Side-chain changes in a nanobody designed against a bacterial acetyltransferase

The starting design is a nanobody (VHH) that sets all three of its CDR loops against a bacterial GCN5-related N-acetyltransferase. The structures described here, and every gain or loss in binding, are computed rather than measured.

Target: MSIEYSTTRPVSGPQLADVFRRSGIRRPVDDLARMERMAHAADLMVTAWDGERLVGVARSLTDFCFCCYLSDLAVDRAYQRQGIGKRLVEMTREALSDEVMLLLLAAPTAMSYYPHIGFDKADNAWRIPRKR

Starting design: EVQLQESGGGLVQAGGSLRLSCAASGSSFDILKMGWYRQAPGKQREVVAVIKSNGSINYVDSVKGRFTISRDNAKNTVYLQMNSLKPEDTAVYYCNVVVAGSRNGGEWGKGTLVTVSS

Modelled complex:
Amino acid sequence: MSIEYSTTRPVSGPQLADVFRRSGIRRPVDDLARMERMAHAADLMVTAWDGERLVGVARSLTDFCFCCYLSDLAVDRAYQRQGIGKRLVEMTREALSDEVMLLLLAAPTAMSYYPHIGFDKADNAWRIPRKR
Amino acid sequence: EVQLQESGGGLVQAGGSLRLSCAASGSSFDILKMGWYRQAPGKQREVVAVIKSNGSINYVDSVKGRFTISRDNAKNTVYLQMNSLKPEDTAVYYCNVVVAGSRNGGEWGKGTLVTVSS
């Protein structure tokens, strides 16, 4: 079974919702209008495919010249532990020039992983949580 | 390195149409974003239309319903169909393309002049 990666293959809101649901990531997957807006608003989407099935996604917002926020990294549970998530992050980094800061919020279980692939810990992050 | 060639500009009467083309050539690359920008005399360059890597399209409000951006992936070409042209659309139109690793917000074409007469 061969996984194909893309930086240009289109993703619909329903497809994004489906892979989010199958990954266990906490996103508003039942609000399809919002999922469509999220898919539309993304600036860089790196995707992993098993044939026609979307099995992984890294969804980012970026200006391609200063900053990039990797908002969602999701891999279908049945495809986890196969290096797909790592590949999606690597391809996101490769799509960006060295002028661009790549920022993400790591899951607690991944805190030790990102330093080993070149991320610095950001001690100056501040957020206002979403209410919905 | 990506090289861009714009074409399709010219003089047209108000209400008329033009189709701009921008062909991207160079080494093997994936195009992550393509867009059209314009700069009228004495004005700052502004976005007109953008196709993002996920296929989504955005237009500036002043051209919605009149302009259509499209791409031909086989030819690495982006088009701007400009209908119902107004004198306010007079500007130099620039193609912008972002590929993996692009610096300075991507590669820019040299521009093609569009003049819309009353």
């Amino acid at each position: 079974m061969s996984i194909e990666y893309s930086t240009t293959r289109p993703v619909s809101g329903p497809q994004l919702a489906d892979v989010f649901r199958r990954s266990g990531i906490r996103r508003p997957v039942d609000d399809l209008a919002r999922m469509e807006r999220m898919a539309h608003a993304a600036d860089l989407m790196v995707t992993a495919w098993d044939g026609e099935r979307l099995v992984g996604v890294a969804r980012s917002l970026t200006d391609f010249c200063f900053c990039c926020y990797l908002s969602d990294l999701a891999v279908d549970r049945a495809y986890q532990r196969q290096g797909i998530g790592k590949r999606l992050v690597e391809m996101t980094r490769e799509a960006l020039s060295d002028e661009v800061m790549l920022l993400l919020l790591a899951a607690p279980t991944a805190m030790s992983y990102y330093p080993h692939i070149g991320f610095d810990k950001a001690d100056n992050a501040w957020r206002i949580p979403r209410k919905r | 390195e990506v090289q861009l060639q714009e074409s399709g500009g010219g003089l047209v009467q108000a209400g008329g149409s033009l189709r701009l083309s921008c062909a991207a050539s160079g080494s093997s690359f994936d195009i992550l974003k393509m867009g059209w920008y314009r700069q009228a005399p004495g004005k700052q360059r502004e976005v007109v239309a953008v196709i993002k890597s996920n296929g989504s399209i955005n237009y500036v409000d002043s051209v919605k319903g009149r302009f259509t951006i499209s791409r031909d992936n086989a030819k690495n070409t982006v088009y701007l169909q400009m209908n119902s042209l107004k004198p306010e659309d007079t500007a130099v139109y620039y193609c912008n393309v972002v590929v993996a690793g692009s610096r300075n917000g991507g590669e820019w074409g040299k521009g093609t002049l569009v003049t819309v007469s009353s």

Numbering is sequential along each chain and follows no antibody scheme. In CDR1, Asp30 hydrogen-bonds to the target's Thr7, and Leu32 rests against its Thr7, Leu44, Phe64 and Ala95. In CDR2, Lys52, Asn54 and Ser56 bond to the target's backbone from Ala39 to Ala42, where a helix ends, and Lys52 forms a salt bridge with its Asp43. In CDR3, Val98 lies against the target's Phe64, while residues 101 to 104 follow its chain from Ala95 to Glu99, with Arg103 pairing with its Asp98.

Each design is made from, and compared with, the best so far, called the template. Changed residues are always the binder's.

1. After changing Asn54 to Lys and Gly105 to Val, the binder is predicted to bind more loosely. The Asn54 amide bonded to the backbone of the target's Ala39 and Ala42, while Gly105 only grazed its Cys65. The variant has no dependable placement, but a long, charged lysine may be a poor substitute for a neutral amide. The template stays.

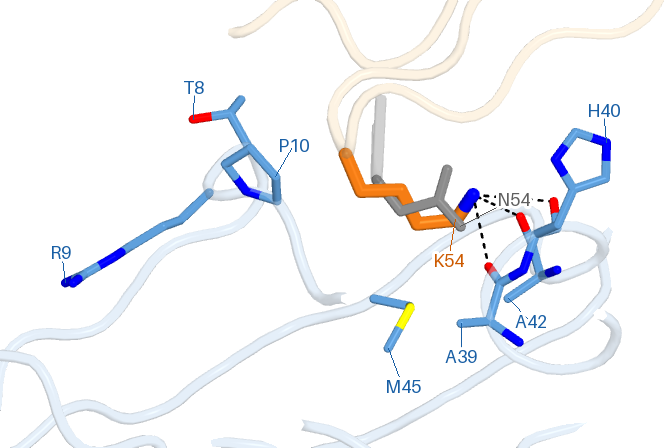
Asn54 to Lys near the target's Ala39, His40 and Ala42, with the old side chain gray, the new one orange and target residues blue. Dashes in these pictures mark polar contacts in a single prediction; only those that persist from model to model count as bonds in the text.

2. Changing Leu32 to Ile and Arg103 to Phe is expected to weaken binding greatly. Isoleucine branches closer to the backbone and may fit less well against the target's Leu44 and Phe64, while phenylalanine cannot replace the salt bridge to its Asp98. No reliable complex emerges to separate these possibilities, and neither change is kept.

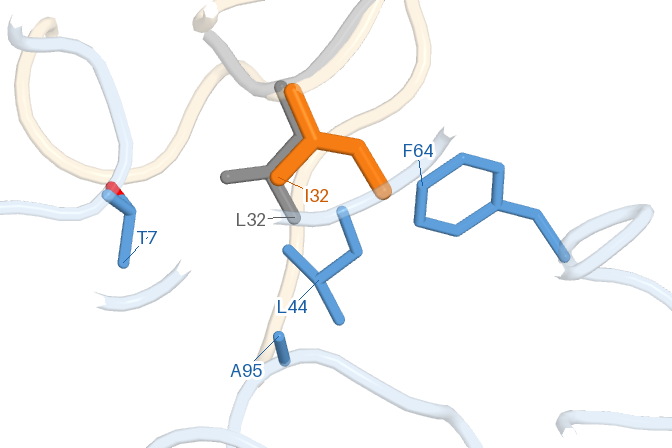
Leu32 to Ile, overlaid on the template's pose, beside the target's Thr7, Leu44, Phe64 and Ala95.

3. Lys33 to Arg, Ser53 to Ala and Asn104 to His, placed in the template, shift predicted binding favorably. Ser53 skimmed several target residues, whereas Ala53 settles against Thr8. Arg33 remains peripheral, and His104 keeps the main-chain bond to the target's Glu99. The binder's Asp30 also gains contact with Thr8, and its Gly101 a backbone bond to the target's Glu94, suggesting closer seating overall. This design becomes the template.

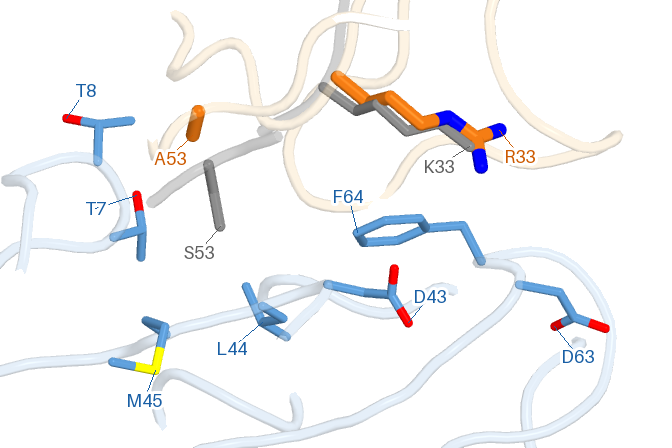
Ser53 to Ala and Lys33 to Arg, with the target's Thr8, Asp43, Asp63 and Phe64.

4. From what the model says, Lys52 to Tyr, Val98 to Tyr and Gly101 to Val together likely diminish binding sharply. The binder's position becomes uncertain. Tyr52 lacks the charge that paired with the target's Asp43, and Tyr98 may crowd its Phe64. Any effect of Val101 on the backbone bonds to the target's Glu94 and Ala95 is unresolved. The template stands.

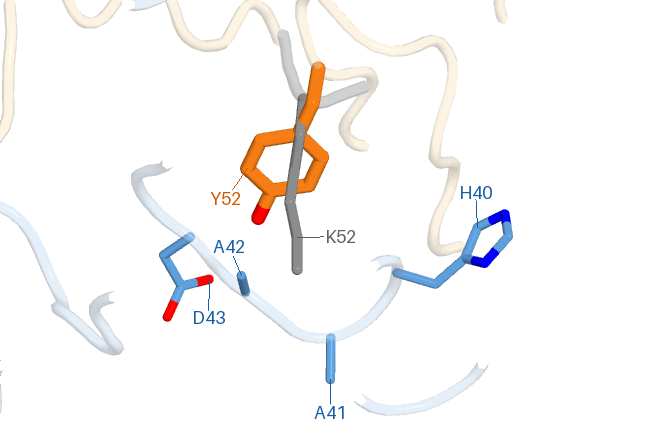
Lys52 to Tyr, superimposed on the template's pose, near the target's Ala41, Ala42 and Asp43.

5. After changing Asp30 to Pro, Leu32 to Val and Val99 to Leu, the binder is predicted to bind far more loosely. Proline has no polar side chain for the target's Thr7, and the shorter valine may fall short of its Leu44 and Phe64. Val99 only brushed the target's Ala95. With no settled complex the cause stays open, and the changes are dropped.

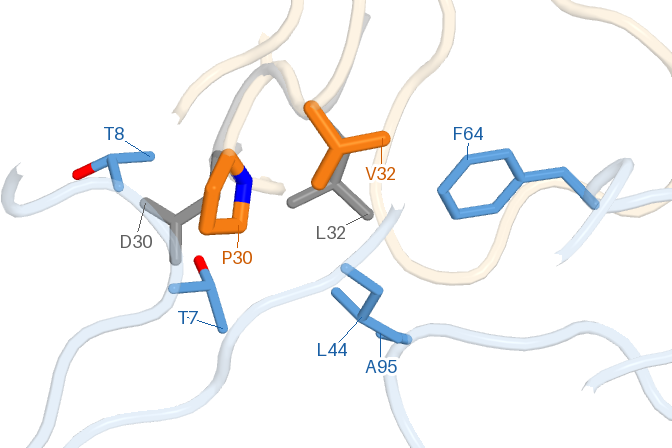
Leu32 to Val and Asp30 to Pro, with the target's Thr7, Thr8, Leu44 and Phe64.

6. Returning Ala53 to Ser and His104 to Asn is expected to weaken binding. The contacts do not explain this: residue 53 still meets the target's Thr8, residue 104 still bonds to its Glu99, and the binder's Asn54 even gains a bond to its Ala42. Since Arg33 is present throughout, the comparison favors Ala53, His104 or both. The template retains them.

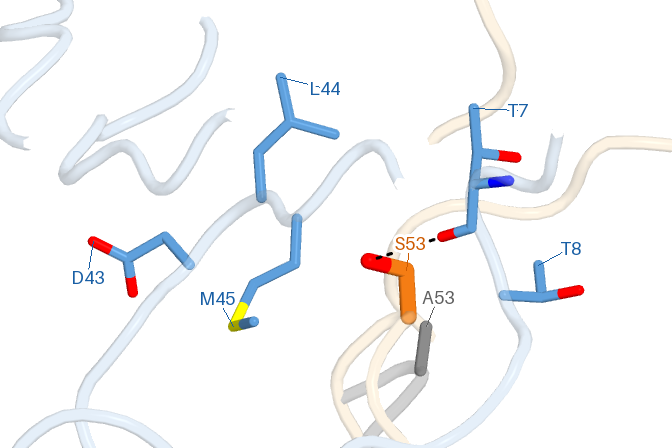
Ala53 to Ser beside the target's Thr7, Thr8 and Met45.

7. Asp30 to Glu and Val98 to Thr, introduced into the template, shift predicted binding strongly for the worse. Glutamate keeps the charge but may overreach the target's Thr7. Threonine keeps valine's shape but brings a hydroxyl to a nonpolar contact with the target's Phe64. Conservative as they look, the pair leaves no trustworthy pose and is set aside.

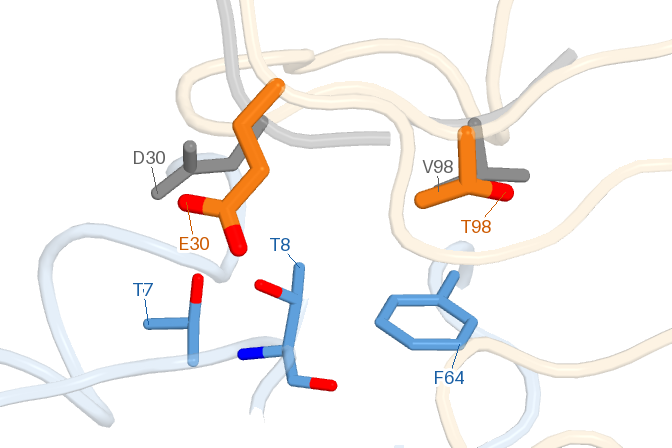
Asp30 to Glu and Val98 to Thr, laid onto the template's pose, with the target's Thr7, Thr8 and Phe64.

8. According to the model, Asp30 to Tyr, Arg103 to Val and Gly105 to Leu likely diminish binding greatly. The variant cannot be placed with assurance. It gives up both the small carboxylate at the target's Thr7 and the positive charge at its Asp98, and adds bulk where glycine lay close to its Phe64, Cys65 and Glu99. Any of these could matter, and none is adopted.

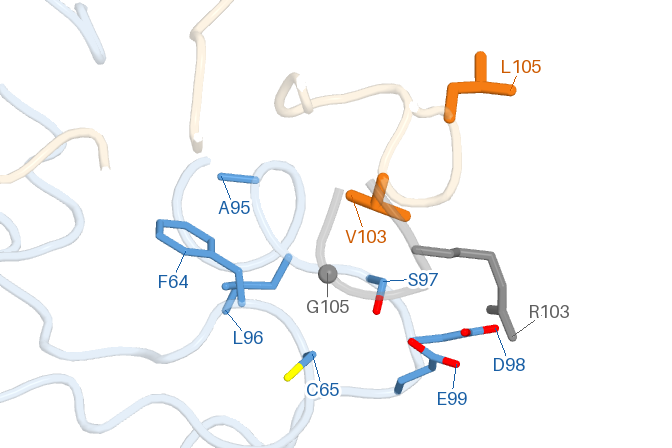
Arg103 to Val and Gly105 to Leu, with the target's Phe64, Cys65, Asp98 and Glu99.

9. After changing Ser56 to Asn, Ala100 to Pro and Gly101 to Ser, the binder is predicted to bind more loosely. Asn56 keeps the bond to the backbone of the target's His40 and adds further contact with that residue. However, Pro100 loses alanine's snug contact with the target's Ala95, and Ser101 reaches its Glu94 through the side chain instead of the backbone. A less comfortable CDR3 may outweigh the gain. The template is unchanged.

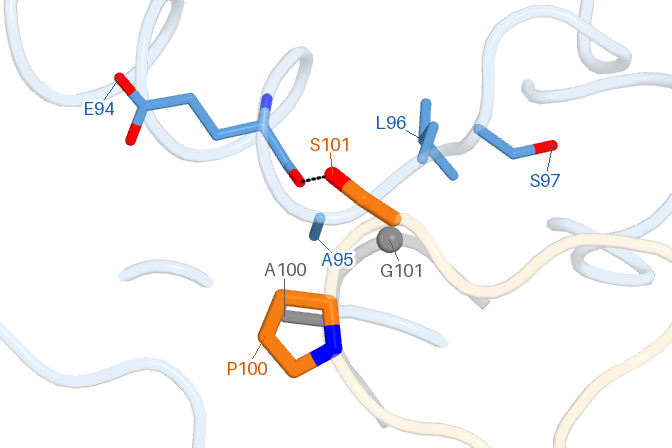
Gly101 to Ser and Ala100 to Pro beside the target's Glu94 and Ala95.

10. Changing Gly101 to Leu and His104 to Arg is expected to weaken binding severely. Both original residues bonded through their main chains, Gly101 to the target's Glu94 and Ala95, and His104 to its Glu99. The new residues could in principle do the same, so these contacts leave the loss of a clear pose unexplained. Neither change carries forward.

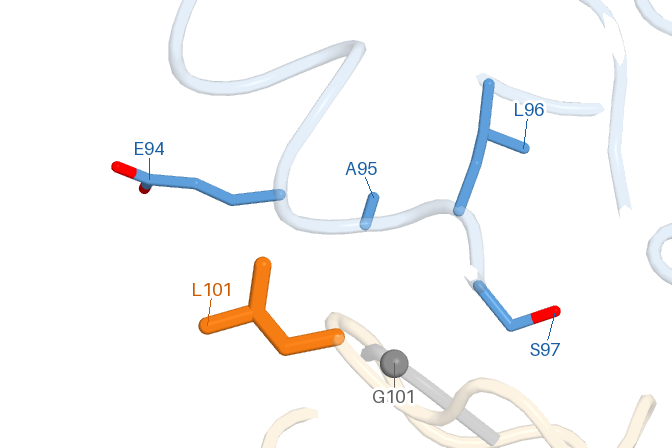
Gly101 to Leu, overlaid on the template's pose, near the target's Glu94 to Ser97.

11. Ala53 to His and Gly101 to Tyr, placed in the template, make predicted binding much less favorable. Histidine may be too large for the space alanine fills against the target's Thr8, and a rigid tyrosine ring may sit poorly at the helix end formed by its Glu94 and Ala95. The modelled complex is too uncertain to confirm either idea. The template remains.

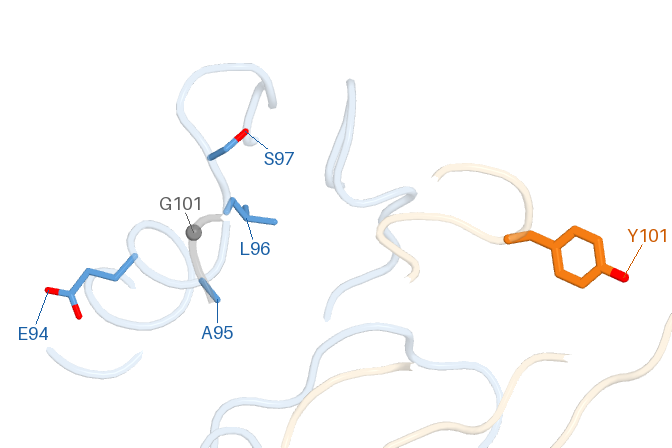
Gly101 to Tyr, superimposed on the template's pose, with the target's Glu94 and Ala95.

12. From what the model says, Lys52 to Ile and Gly101 to Ser likely diminish binding sharply. No convincing pose survives. Ser101 was compatible with one in design 9, so suspicion falls mainly on Ile52, whose side chain can neither pair with the target's Asp43 nor bond to the backbone of its Ala41 and Ala42. Both changes are discarded.

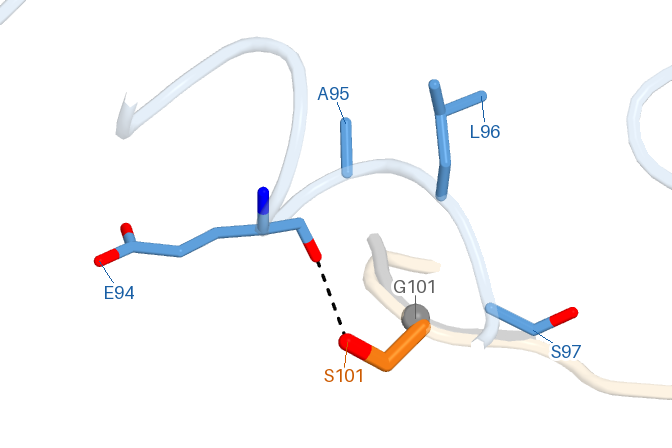
Gly101 to Ser near the target's Glu94, Ala95 and Leu96.

13. After changing Asn54 to Gln and Gly101 to Lys, the binder is predicted to bind more tightly. The longer amide trades backbone bonds at the target's Ala39 and His40 for bonds at its Arg9 and Val11, and lies against its Met45. Lys101 keeps the main-chain bond to the target's Ala95 and now rests along Glu94, whose negative charge may suit it. Although the binder's Lys52 loses its bond to the target's Ala42, this design becomes the template.

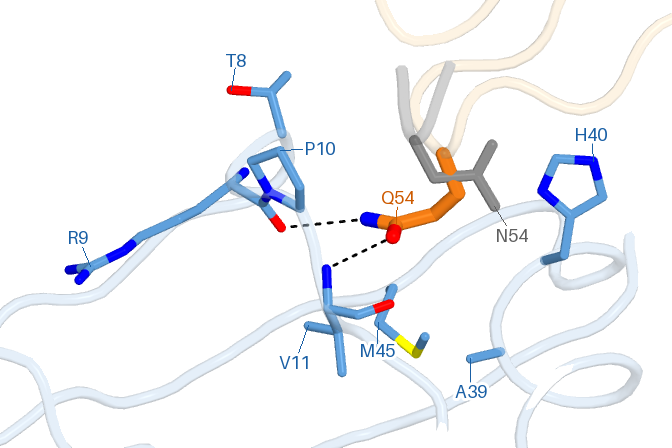
Asn54 to Gln among the target's Arg9, Val11, Ala39, His40 and Met45.

14. Changing Gln54 to Arg and Ser56 to Arg is expected to weaken binding greatly, and the pose becomes doubtful. Gln54 bonded to the backbone of the target's Arg9 and Val11, and Ser56 to that of its His40. Bulky cations may crowd this site and repel each other or Arg9, a reading consistent with Lys54 in design 1. The template holds.

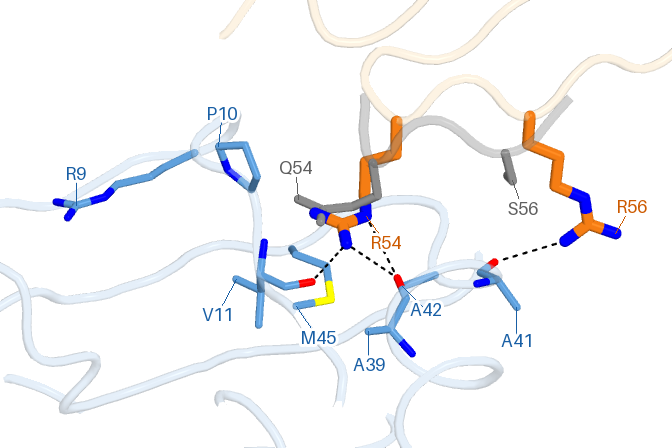
Gln54 to Arg and Ser56 to Arg, with the target's Arg9, Val11, Ala41 and Met45.

15. Asn58 to Thr, Ala100 to Ser and Lys101 to Gly, introduced into the template, shift predicted binding strongly for the worse. Asn58 had no lasting contact, and Ala100 only grazed the target's Glu94 and Ala95. Glycine removes the side chain lying on Glu94, yet earlier templates managed with glycine here, so that alone hardly explains why no stable placement is found. The design is set aside.

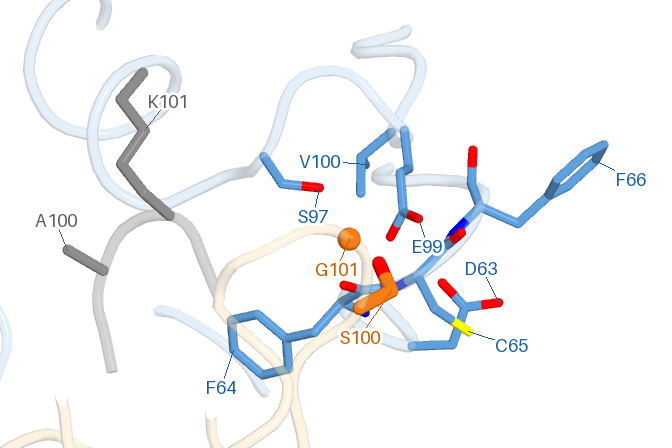
Lys101 to Gly and Ala100 to Ser, laid onto the template's pose, with the target's Phe64, Ser97 and Glu99.

16. According to the model, Ser56 to Ala and Asn58 to Thr likely enhance binding. Ala56 gives up the hydrogen bond to the target's His40 but still rests against it, suggesting that the bond is dispensable. Thr58, like asparagine, makes no persistent contact, so the source of the gain is unclear. Both changes are kept.

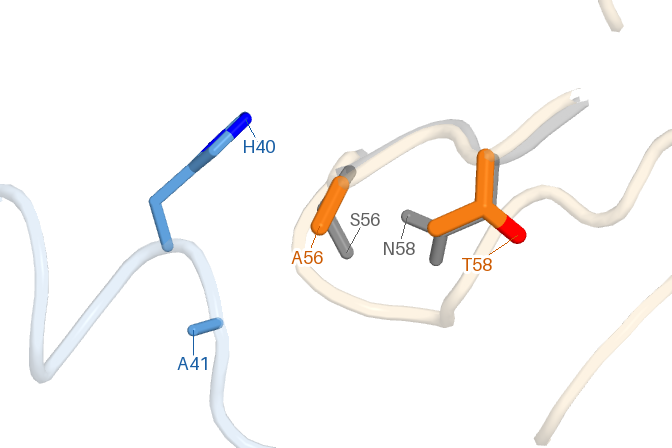
Ser56 to Ala and Asn58 to Thr near the target's His40 and Ala41.

Design 16 is the best overall, carrying Arg33, Ala53, Gln54, Ala56, Thr58, Lys101 and His104. It is predicted to bind far better than the starting design, with moderate confidence in the modelled interface.

Final design: EVQLQESGGGLVQAGGSLRLSCAASGSSFDILRMGWYRQAPGKQREVVAVIKAQGAITYVDSVKGRFTISRDNAKNTVYLQMNSLKPEDTAVYYCNVVVAKSRHGGEWGKGTLVTVSS

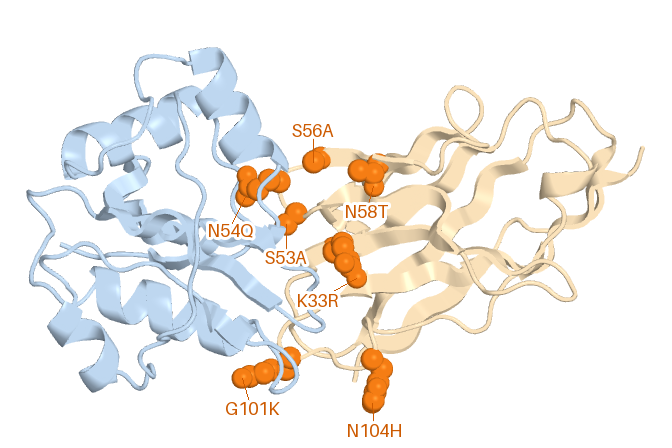
The whole final complex, with the target pale blue, the binder pale orange and side chains that differ from the start as orange spheres.

The predictions favor a binder that meets this target's acidic residues with positive charge: Lys52 at Asp43, Lys101 along Glu94, and Arg103 at Asp98 and Glu99. They favor nonpolar side chains of a particular fit, with Leu32 on the target's Leu44 and Phe64, and Val98 on Phe64. Polar contacts come from Asp30 at the target's Thr7, the neutral Gln54 at its Arg9 and Val11 backbone, and the main chain of Lys101 and His104 at its Ala95 and Glu99. Small alanines suit positions 53 and 56, beside the target's Thr8 and His40.

Because changes came in groups, these preferences are inferences. The predictions argue against removing the charge at binder positions 52 or 103, putting a cation at 54, adding a ring at 53, or placing a bulky hydrophobic residue at 101. They also counsel against even conservative replacements of Asp30, Leu32 and Val98.